Q: The target is cytidine deaminase from Actinomycetes: MPDVDWNMLRGNATQAAAGAYVPYSRFAVGAAALVDDGRVVTGCNVENVSYGLTLCAECAVVCALHSTGGGRLLALACVDGHGSVLMPCGRCRQVLLEHGGSELLIDHPVRPRRLGDLLPDAFGLDDLPRERR

The starting binder is a nanobody, numbered sequentially along its chain: QVQLVESGGGLVQAGGSLRLSCAASGFESSDYHMAWYRQAPGKEREWVAAITSDGDKLRYADSVKGRFTISRDNAKNTVYLQMNSLKPEDTAVYYCNVISLSRDGRYGIYWGQGTQVTVSA

Co-folded model of the target and the binder:
């Protein structure tokens, strides 16, 4: 297991949660991720009155990854507004798979988890025809 | 053995400048990214700046853009952080960070011991 500073990621995620737009649920979520070039990128959830249009913190992290230069995610922590560890929802697990792969480490209350263990048999790039790779 | 040694910290008045250095040794190749982080009292570490192994991409946290400059000298395996227009809120222990990547998807994360920067009002 790589020596990820999970306390640092949780702290950065907690700080990001303070920016959340959550007028409906009042449930702030922040996320922080280590990028392969040494950056830390963050995001928070942004609710919409139509709940199906709500943007999760993990998706905001992926947007920040690419708007600040691209790369690959190595580790991600997701927390509520008090710093308690949350697991990504199923949609966000699929989004993260493309940008970190099955070896992306996801923070967990007990011990870090590989994304591949949280999303077994996931649809991925290897499921597309070869000429599209 | 991988070693990262920071130097160049100290006490400086607001508006002043310091240059930090981080010497890296024990890596099998030069294909590693380098970054600076800092930790203020009572806070967790935060990312400050990063530079890719070839030096092509420089990235800065918003709080330091325009004031800090990261650079590297691959012949010396050293990364630098030039800190200008220092503010009291820049007071922190500054840490060097290396991420080494291999082609098989494995990676290592390495930290220095840190160097103290104190900016007086």
């Amino acid at each position: 297991m790589p020596d990820v500073d999970w306390n640092m990621l949780r702290g950065n995620a907690t700080q990001a949660a303070a920016g959340a737009y959550v007028p409906y649920s009042r449930f702030a979520v922040g996320a922080a991720a280590l990028v392969d070039d040494g950056r830390v990128v963050t995001g928070c959830n942004v609710e919409n009155v139509s709940y199906g249009l709500t943007l999760c913190a993990e998706c905001a992290v992926v947007c920040a990854l690419h708007s600040t230069g691209g790369g690959r995610l190595l580790a991600l922590a997701c927390v509520d507004g008090h710093g308690s560890v949350l697991m990504p929802c199923g949609r966000c697990r699929q989004v993260l798979l493309e940008h970190g792969g099955s070896e992306l480490l996801i923070d967990h209350p007990v011990r870090p988890r590989r994304l591949g263990d949280l999303l077994p048999d996931a649809f991925g790039l290897d499921d597309l025809p070869r000429e599209r790779r | 053995q991988v070693q990262l040694v920071e130097s160049g910290g100290g006490l400086v008045q607001a508006g002043g400048s310091l240059r930090l250095s981080c010497a890296a040794s024990g890596f099998e190749s030069s294909d590693y990214h380098m970054a600076w982080y800092r930790q203020a009292p009572g806070k967790e570490r935060e990312w400050v700046a990063a530079i890719t192994s070839d030096g092509d991409k420089l990235r800065y946290a918003d709080s330091v853009k325009g004031r800090f400059t990261i650079s590297r000298d691959n012949a010396k395996n050293t990364v630098y952080l030039q800190m200008n227009s220092l503010k009291p809120e820049d007071t922190a222990v500054y840490y060097c960070n290396v991420i080494s990547l291999s082609r098989d998807g494995r990676y290592g994360i390495y930290w220095g011991q840190g160097t103290q920067v104190t900016v007086s009002a």

Where do they meet?

A: The structures are computed, and every outcome is a forecast about binding rather than a measurement. The nanobody's CDR3 residues Ile99, Tyr107 and Ile109 cover a largely nonpolar target patch around Pro2, Val4, Leu34 and Leu74. In CDR1, His33 and Ala35 face the target's Asp37 and Gly38. The framework's Tyr37, Glu44, Arg45 and Trp47 lie along the target's Met8 helix and Val40 strand.

Q: What comes of changing the binder's aspartate 31 to glutamate and tyrosine 107 to tryptophan?

A: Predicted affinity is higher, and this variant becomes the template. Tyr107 meets the target's Pro2 and Leu74, hydrogen bonding to the latter's backbone. Tryptophan gives up that bond but also reaches Val4, Leu34 and Leu105. Broader nonpolar coverage is the likely reason, since CDR1 position 31 stays off the target, though neither edit is tested alone.

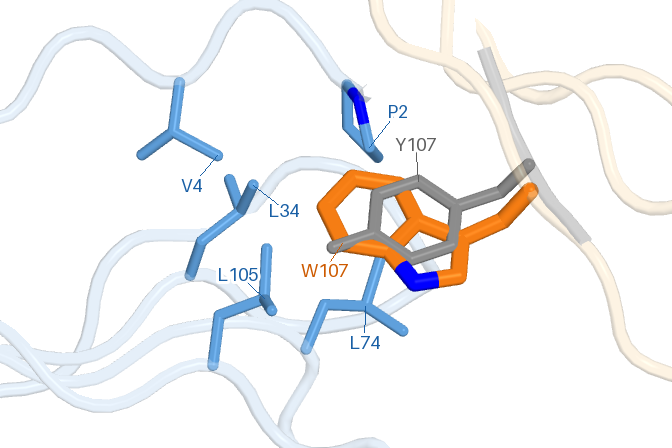
Tyrosine 107 (old side chain, gray) to tryptophan (new, orange), with target residues Pro2, Val4, Leu34, Leu74 and Leu105 in blue. The close-ups each come from a single predicted structure, whose polar contacts are dashed; the description keeps to bonds found in a majority of the models.

Q: And alanine 35 to leucine with leucine 101 to asparagine?

A: The variant ranks far lower and has no reliable docked structure. In the template, Ala35 grazes the target's Gly38, and CDR3's Leu101 grazes its Asp36. Crowding at 35 or lost nonpolar surface at 101 could be responsible.

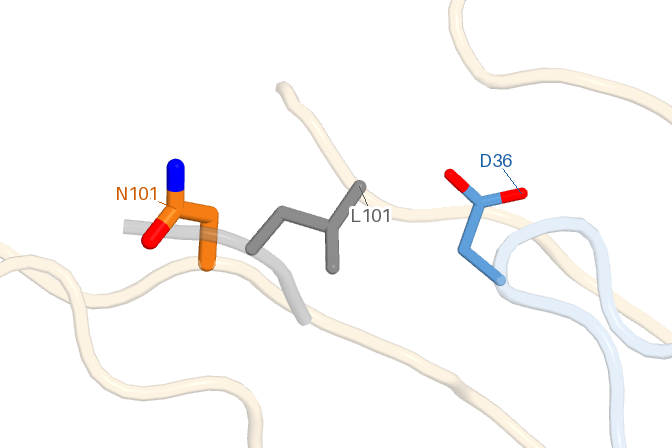
Leucine 101 to asparagine near target Asp36, overlaid on the template's pose.

Q: How about histidine 33 to asparagine with glycine 108 to glutamate?

A: The pair is computed to be highly unfavorable. Asn33 keeps histidine's contact with the target's Asp37 and gains a hydrogen bond to the Asp36 backbone, while CDR3 position 108 stays unengaged. However, the binder's Tyr37, Arg45 and Trp107 lose their links to the target's Val40, Asn12 and Leu34, respectively.

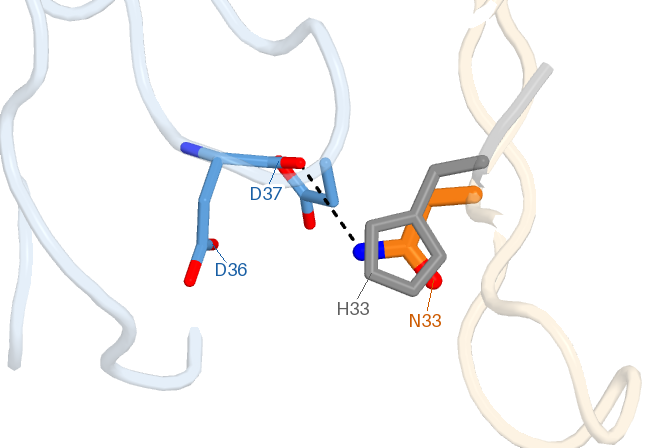
Histidine 33 to asparagine beside target Asp36 and Asp37.

Q: Isoleucine 99 to threonine, together with tryptophan 107 to phenylalanine?

A: Predicted affinity is much lower, and the binder's placement becomes uncertain. Both original residues rest against the target's Leu34 and Leu74. Shrinking both, and making one polar, may leave those leucines poorly covered.

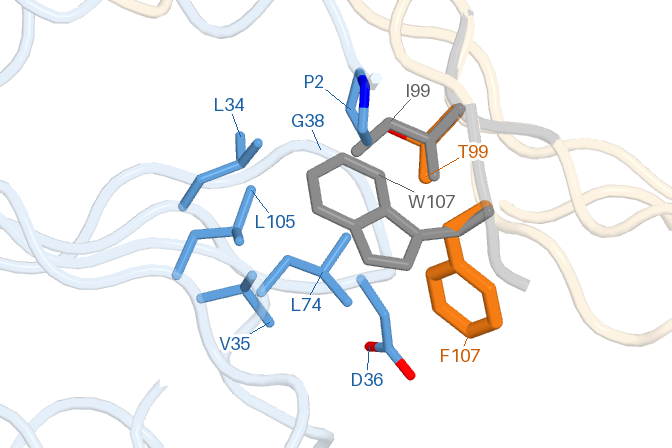
Isoleucine 99 to threonine and tryptophan 107 to phenylalanine near target Leu34 and Leu74, overlaid on the template's pose.

Q: What does alanine 35 to tyrosine do alone?

A: It is predicted to be severely damaging, leaving no trustworthy pose. The alanine's methyl group already reaches the target's Gly38, so there is probably no room for a ring. Crowding would fit the leucine variant too.

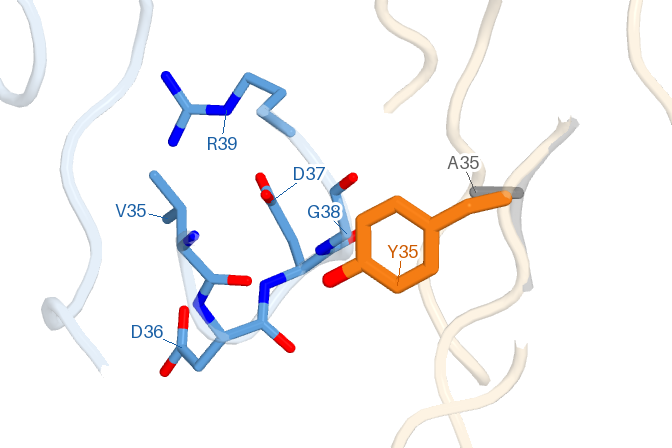
Alanine 35 to tyrosine near target Asp37, Gly38 and Arg39, overlaid on the template's pose.

Q: What of isoleucine 99 to phenylalanine with leucine 101 to valine?

A: This comes out far behind in the prediction, without a settled complex. Phenylalanine is still nonpolar, but may fit the target's Leu34 and Leu74 less well than branched isoleucine. Valine also shortens the side chain near the target's Asp36, so the cause is ambiguous.

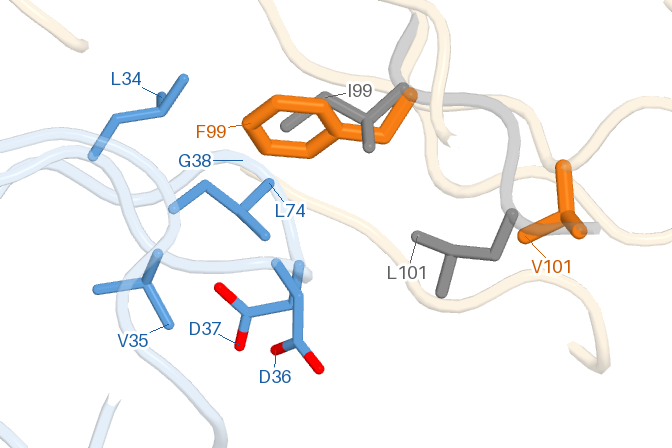
Isoleucine 99 to phenylalanine and leucine 101 to valine near target Leu34, Asp36 and Leu74, overlaid on the template's pose.

Q: Serine 29 to phenylalanine, with histidine 33 to asparagine?

A: The variant ranks much lower, and its docking is unresolved. Ser29 in CDR1 has no lasting target contact, whereas His33 lies against the target's Asp37. Suspicion again falls on replacing the histidine.

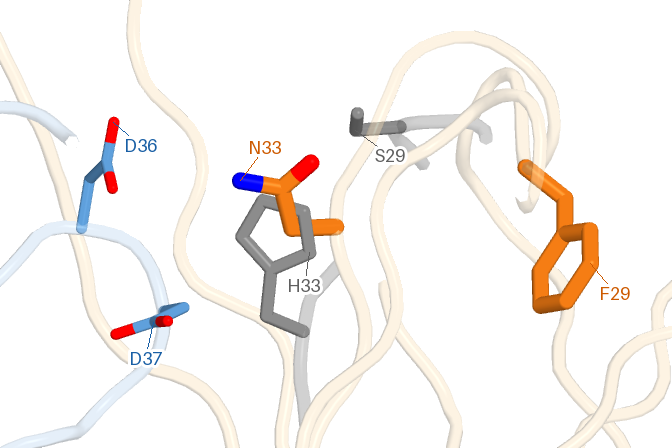
Histidine 33 to asparagine and serine 29 to phenylalanine, with target Asp36 and Asp37.

Q: And glycine 108 to glutamate by itself?

A: It is predicted to be tolerated, and the template stays. Glycine makes no contact, and glutamate only brushes the target's Met1 and Pro2. This points to Asn33 as the problem in their earlier pairing.

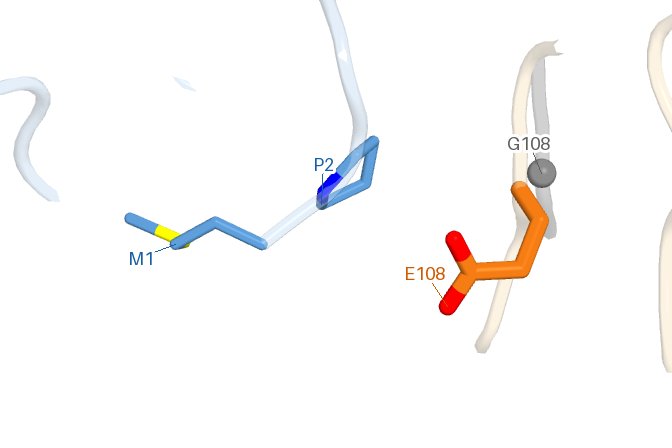
Glycine 108 to glutamate beside target Met1 and Pro2.

Q: What follows from isoleucine 99 to tryptophan and isoleucine 109 to lysine?

A: Predicted affinity is far lower, with no dependable pose. In the template, Ile109 touches the target's Pro2, Asp3 and Leu34, the last shared with Ile99. A bulky ring and a charge may both disrupt this nonpolar cluster.

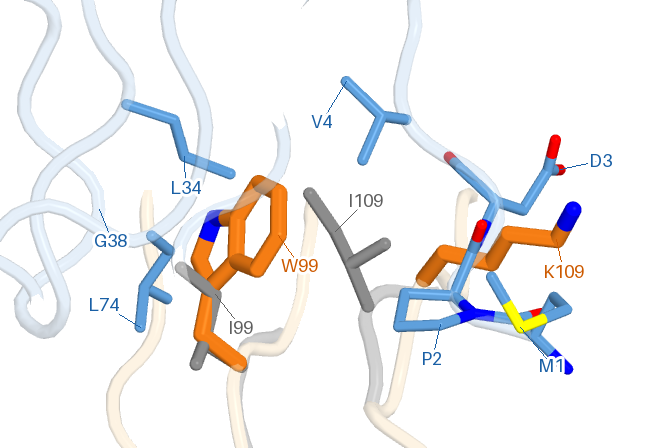
Isoleucine 99 to tryptophan and isoleucine 109 to lysine near target Pro2, Asp3, Leu34 and Leu74, overlaid on the template's pose.

Q: Arginine 103 to proline, with tryptophan 107 to phenylalanine?

A: The variant ranks about level and is not carried forward. CDR3 position 103 stays off the target. Phe107 keeps the target's Pro2, Leu74 and Leu105, loses Val4 and Leu34, and adds Glu103. The binder's Arg45 loses its bond to Asn12, but its Gly105, Arg106 and Trp111 gain contacts that may compensate. Thr99 therefore looks the likelier problem in the earlier Phe107 variant.

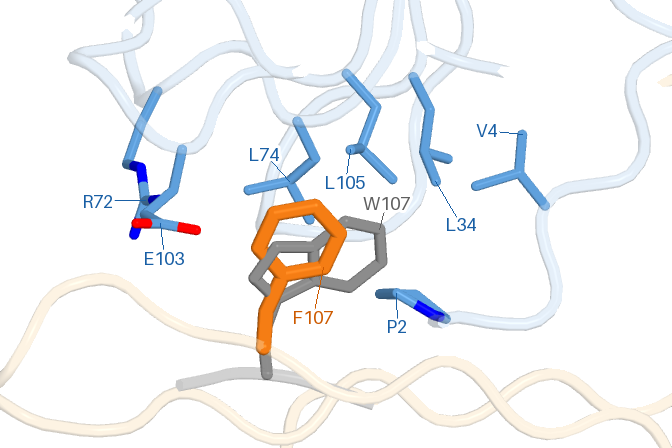
Tryptophan 107 to phenylalanine amid target Pro2, Val4, Leu34, Leu74, Glu103 and Leu105.

Q: How does isoleucine 99 to lysine fare with isoleucine 109 to threonine?

A: It is computed to be strongly unfavorable, and no convincing complex emerges. Both isoleucines cover the target's Leu34, where burying charged or polar groups is probably costly.

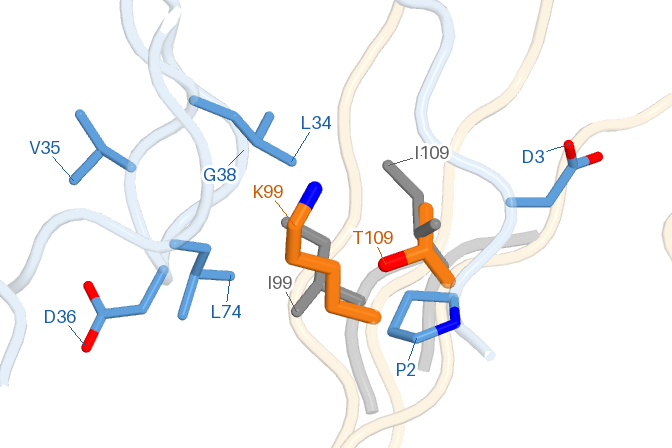
Isoleucine 99 to lysine and isoleucine 109 to threonine near target Pro2, Leu34 and Leu74, overlaid on the template's pose.

Q: Alanine 50 to proline and isoleucine 109 to glutamate?

A: These come out far behind in the prediction, with the pose in doubt. Ala50 in CDR2 skims the target's Asp37 to Arg39 stretch, and proline could distort the binder's strand there. Glutamate would put negative charge near the target's Asp3 and nonpolar Leu34.

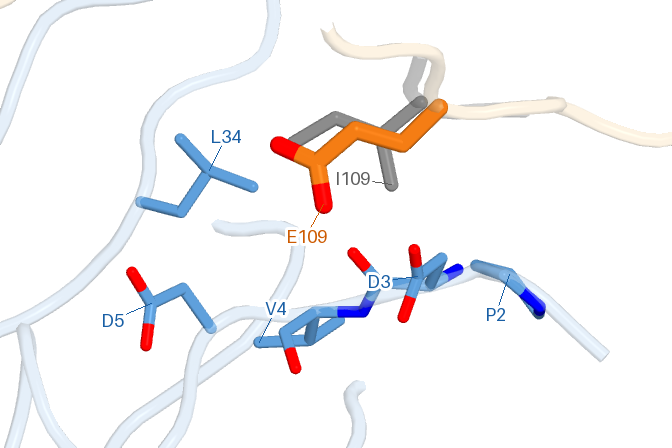
Isoleucine 109 to glutamate near target Pro2, Asp3 and Leu34, overlaid on the template's pose.

Q: What about arginine 59 to glutamine with isoleucine 99 to asparagine?

A: The variant ranks far lower and cannot be placed reliably. Arg59 in CDR2 lies against the target's like-charged Arg39 and hydrogen bonds to its Thr68 backbone. Glutamine could ease repulsion but might lose that bond, and polar Asn99 may mask any benefit.

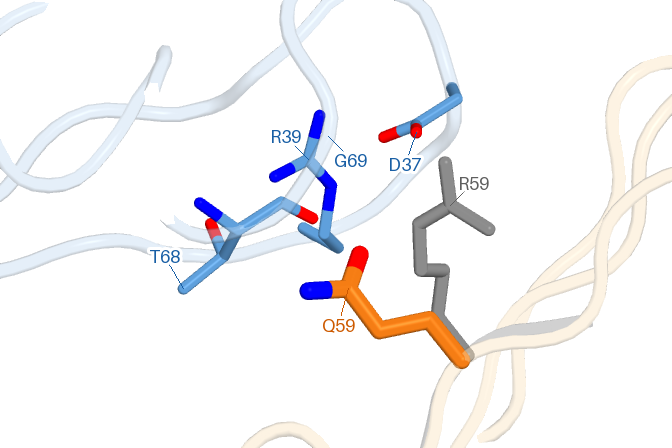
Arginine 59 to glutamine near target Arg39 and Thr68, overlaid on the template's pose.

Q: Leucine 101 to phenylalanine, plus glycine 105 to aspartate?

A: This is predicted to be advantageous and becomes the template. Where leucine only grazes the target's Asp36, phenylalanine rests against both Asp36 and Leu74, plausibly extending the nonpolar cluster. CDR3 position 105 has no stable contact before or after, though its contribution cannot be separated.

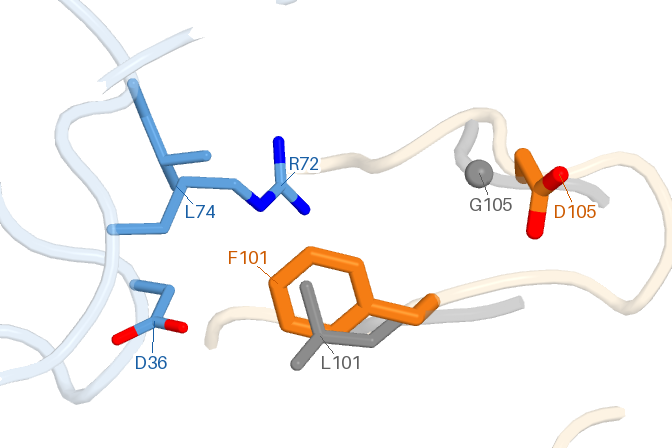
Leucine 101 to phenylalanine and glycine 105 to aspartate, with target Asp36, Arg72 and Leu74.

Q: And tyrosine 32 to asparagine?

A: Predicted affinity is higher, and the edit joins the template. Neither residue at this CDR1 position holds a contact with the target, so the contacts do not explain the gain.

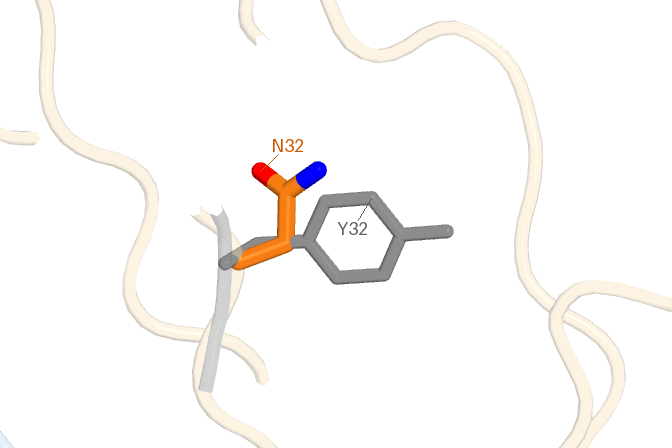
Tyrosine 32 to asparagine, with no target residue close enough to draw.

Q: What happens with histidine 33 to asparagine and isoleucine 51 to tyrosine?

A: The pair is predicted to be very damaging. Asn33 trades the target's Asp37 for hydrogen bonds with Asp36, while CDR2 position 51 stays unengaged. The binder's Trp47 and Ala50 gain contacts around Asp37, but its Tyr37 loses the target's Met8 and Val40, and its Glu44 loses Asn7. The new bonds seem to come with a shift that weakens framework packing.

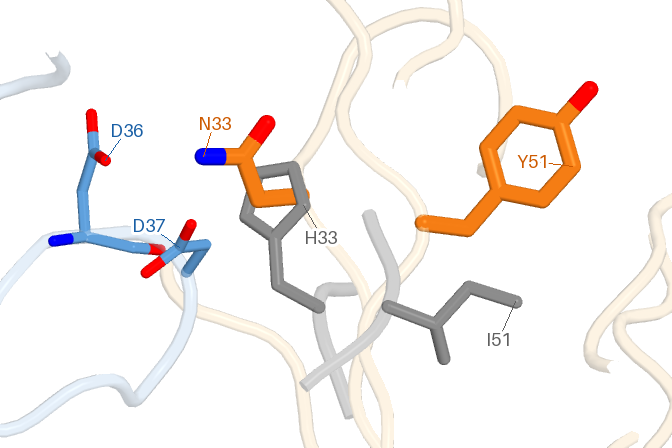
Histidine 33 to asparagine and isoleucine 51 to tyrosine, with target Asp36 and Asp37.

Q: Alanine 50 to valine, with aspartate 105 to glutamate?

A: The variant ranks much lower, with no credible pose. Asp105 has no regular target contact, so crowding of the target's Asp37, Gly38 and Arg39 by valine is the more plausible cause.

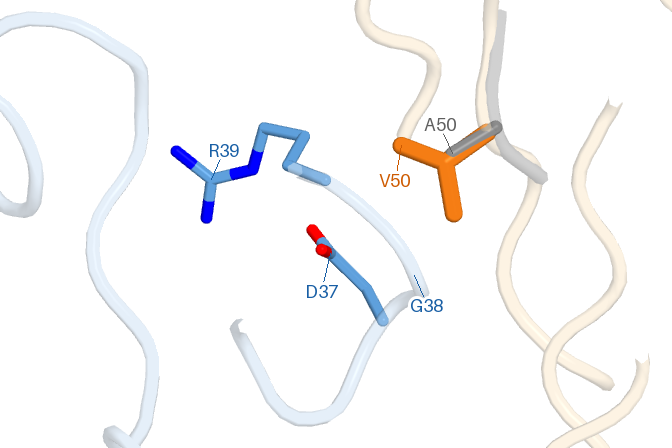
Alanine 50 to valine near target Asp37, Gly38 and Arg39, overlaid on the template's pose.

Q: Which design is best overall?

A: The template carrying Glu31, Asn32, Phe101, Asp105 and Trp107 ranks far above the start, with a confidently predicted interface. Its sequence is: QVQLVESGGGLVQAGGSLRLSCAASGFESSENHMAWYRQAPGKEREWVAAITSDGDKLRYADSVKGRFTISRDNAKNTVYLQMNSLKPEDTAVYYCNVISFSRDDRWGIYWGQGTQVTVSA

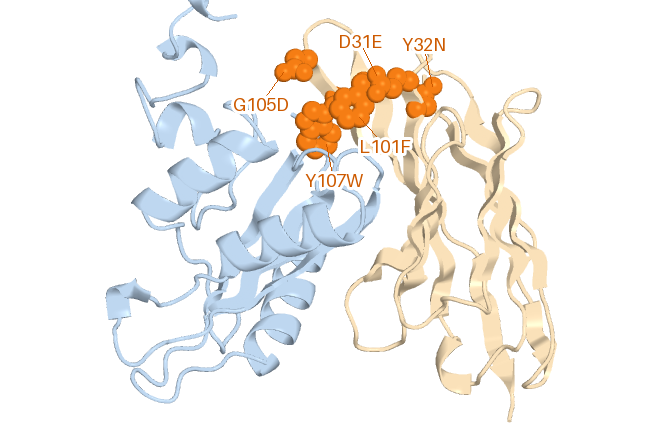
The final complex, with the target pale blue, the binder pale orange and side chains that differ from the start as orange spheres.

Q: What does this target want from a binder?

A: The predictions favor nonpolar CDR3 side chains over the target's Pro2, Leu34 and Leu74: isoleucine at 99 and 109, and aromatic rings at 101 and 107. They also favor His33 against the target's Asp37, and small alanines at 35 and 50 beside its Gly38. The framework's Tyr37, Glu44, Arg45 and Trp47 carry the rest of the interface, including Arg45's salt bridge to the target's Asp5, while CDR2's Arg59 bonds to target backbone.

The predictions argue against bulk at 35 or 50, polar or charged residues at 99 or 109, rings at 99, and hydrogen bonds gained at the expense of framework packing. Most of these preferences are inferred from paired edits, and the clearest single warning is against tyrosine at 35.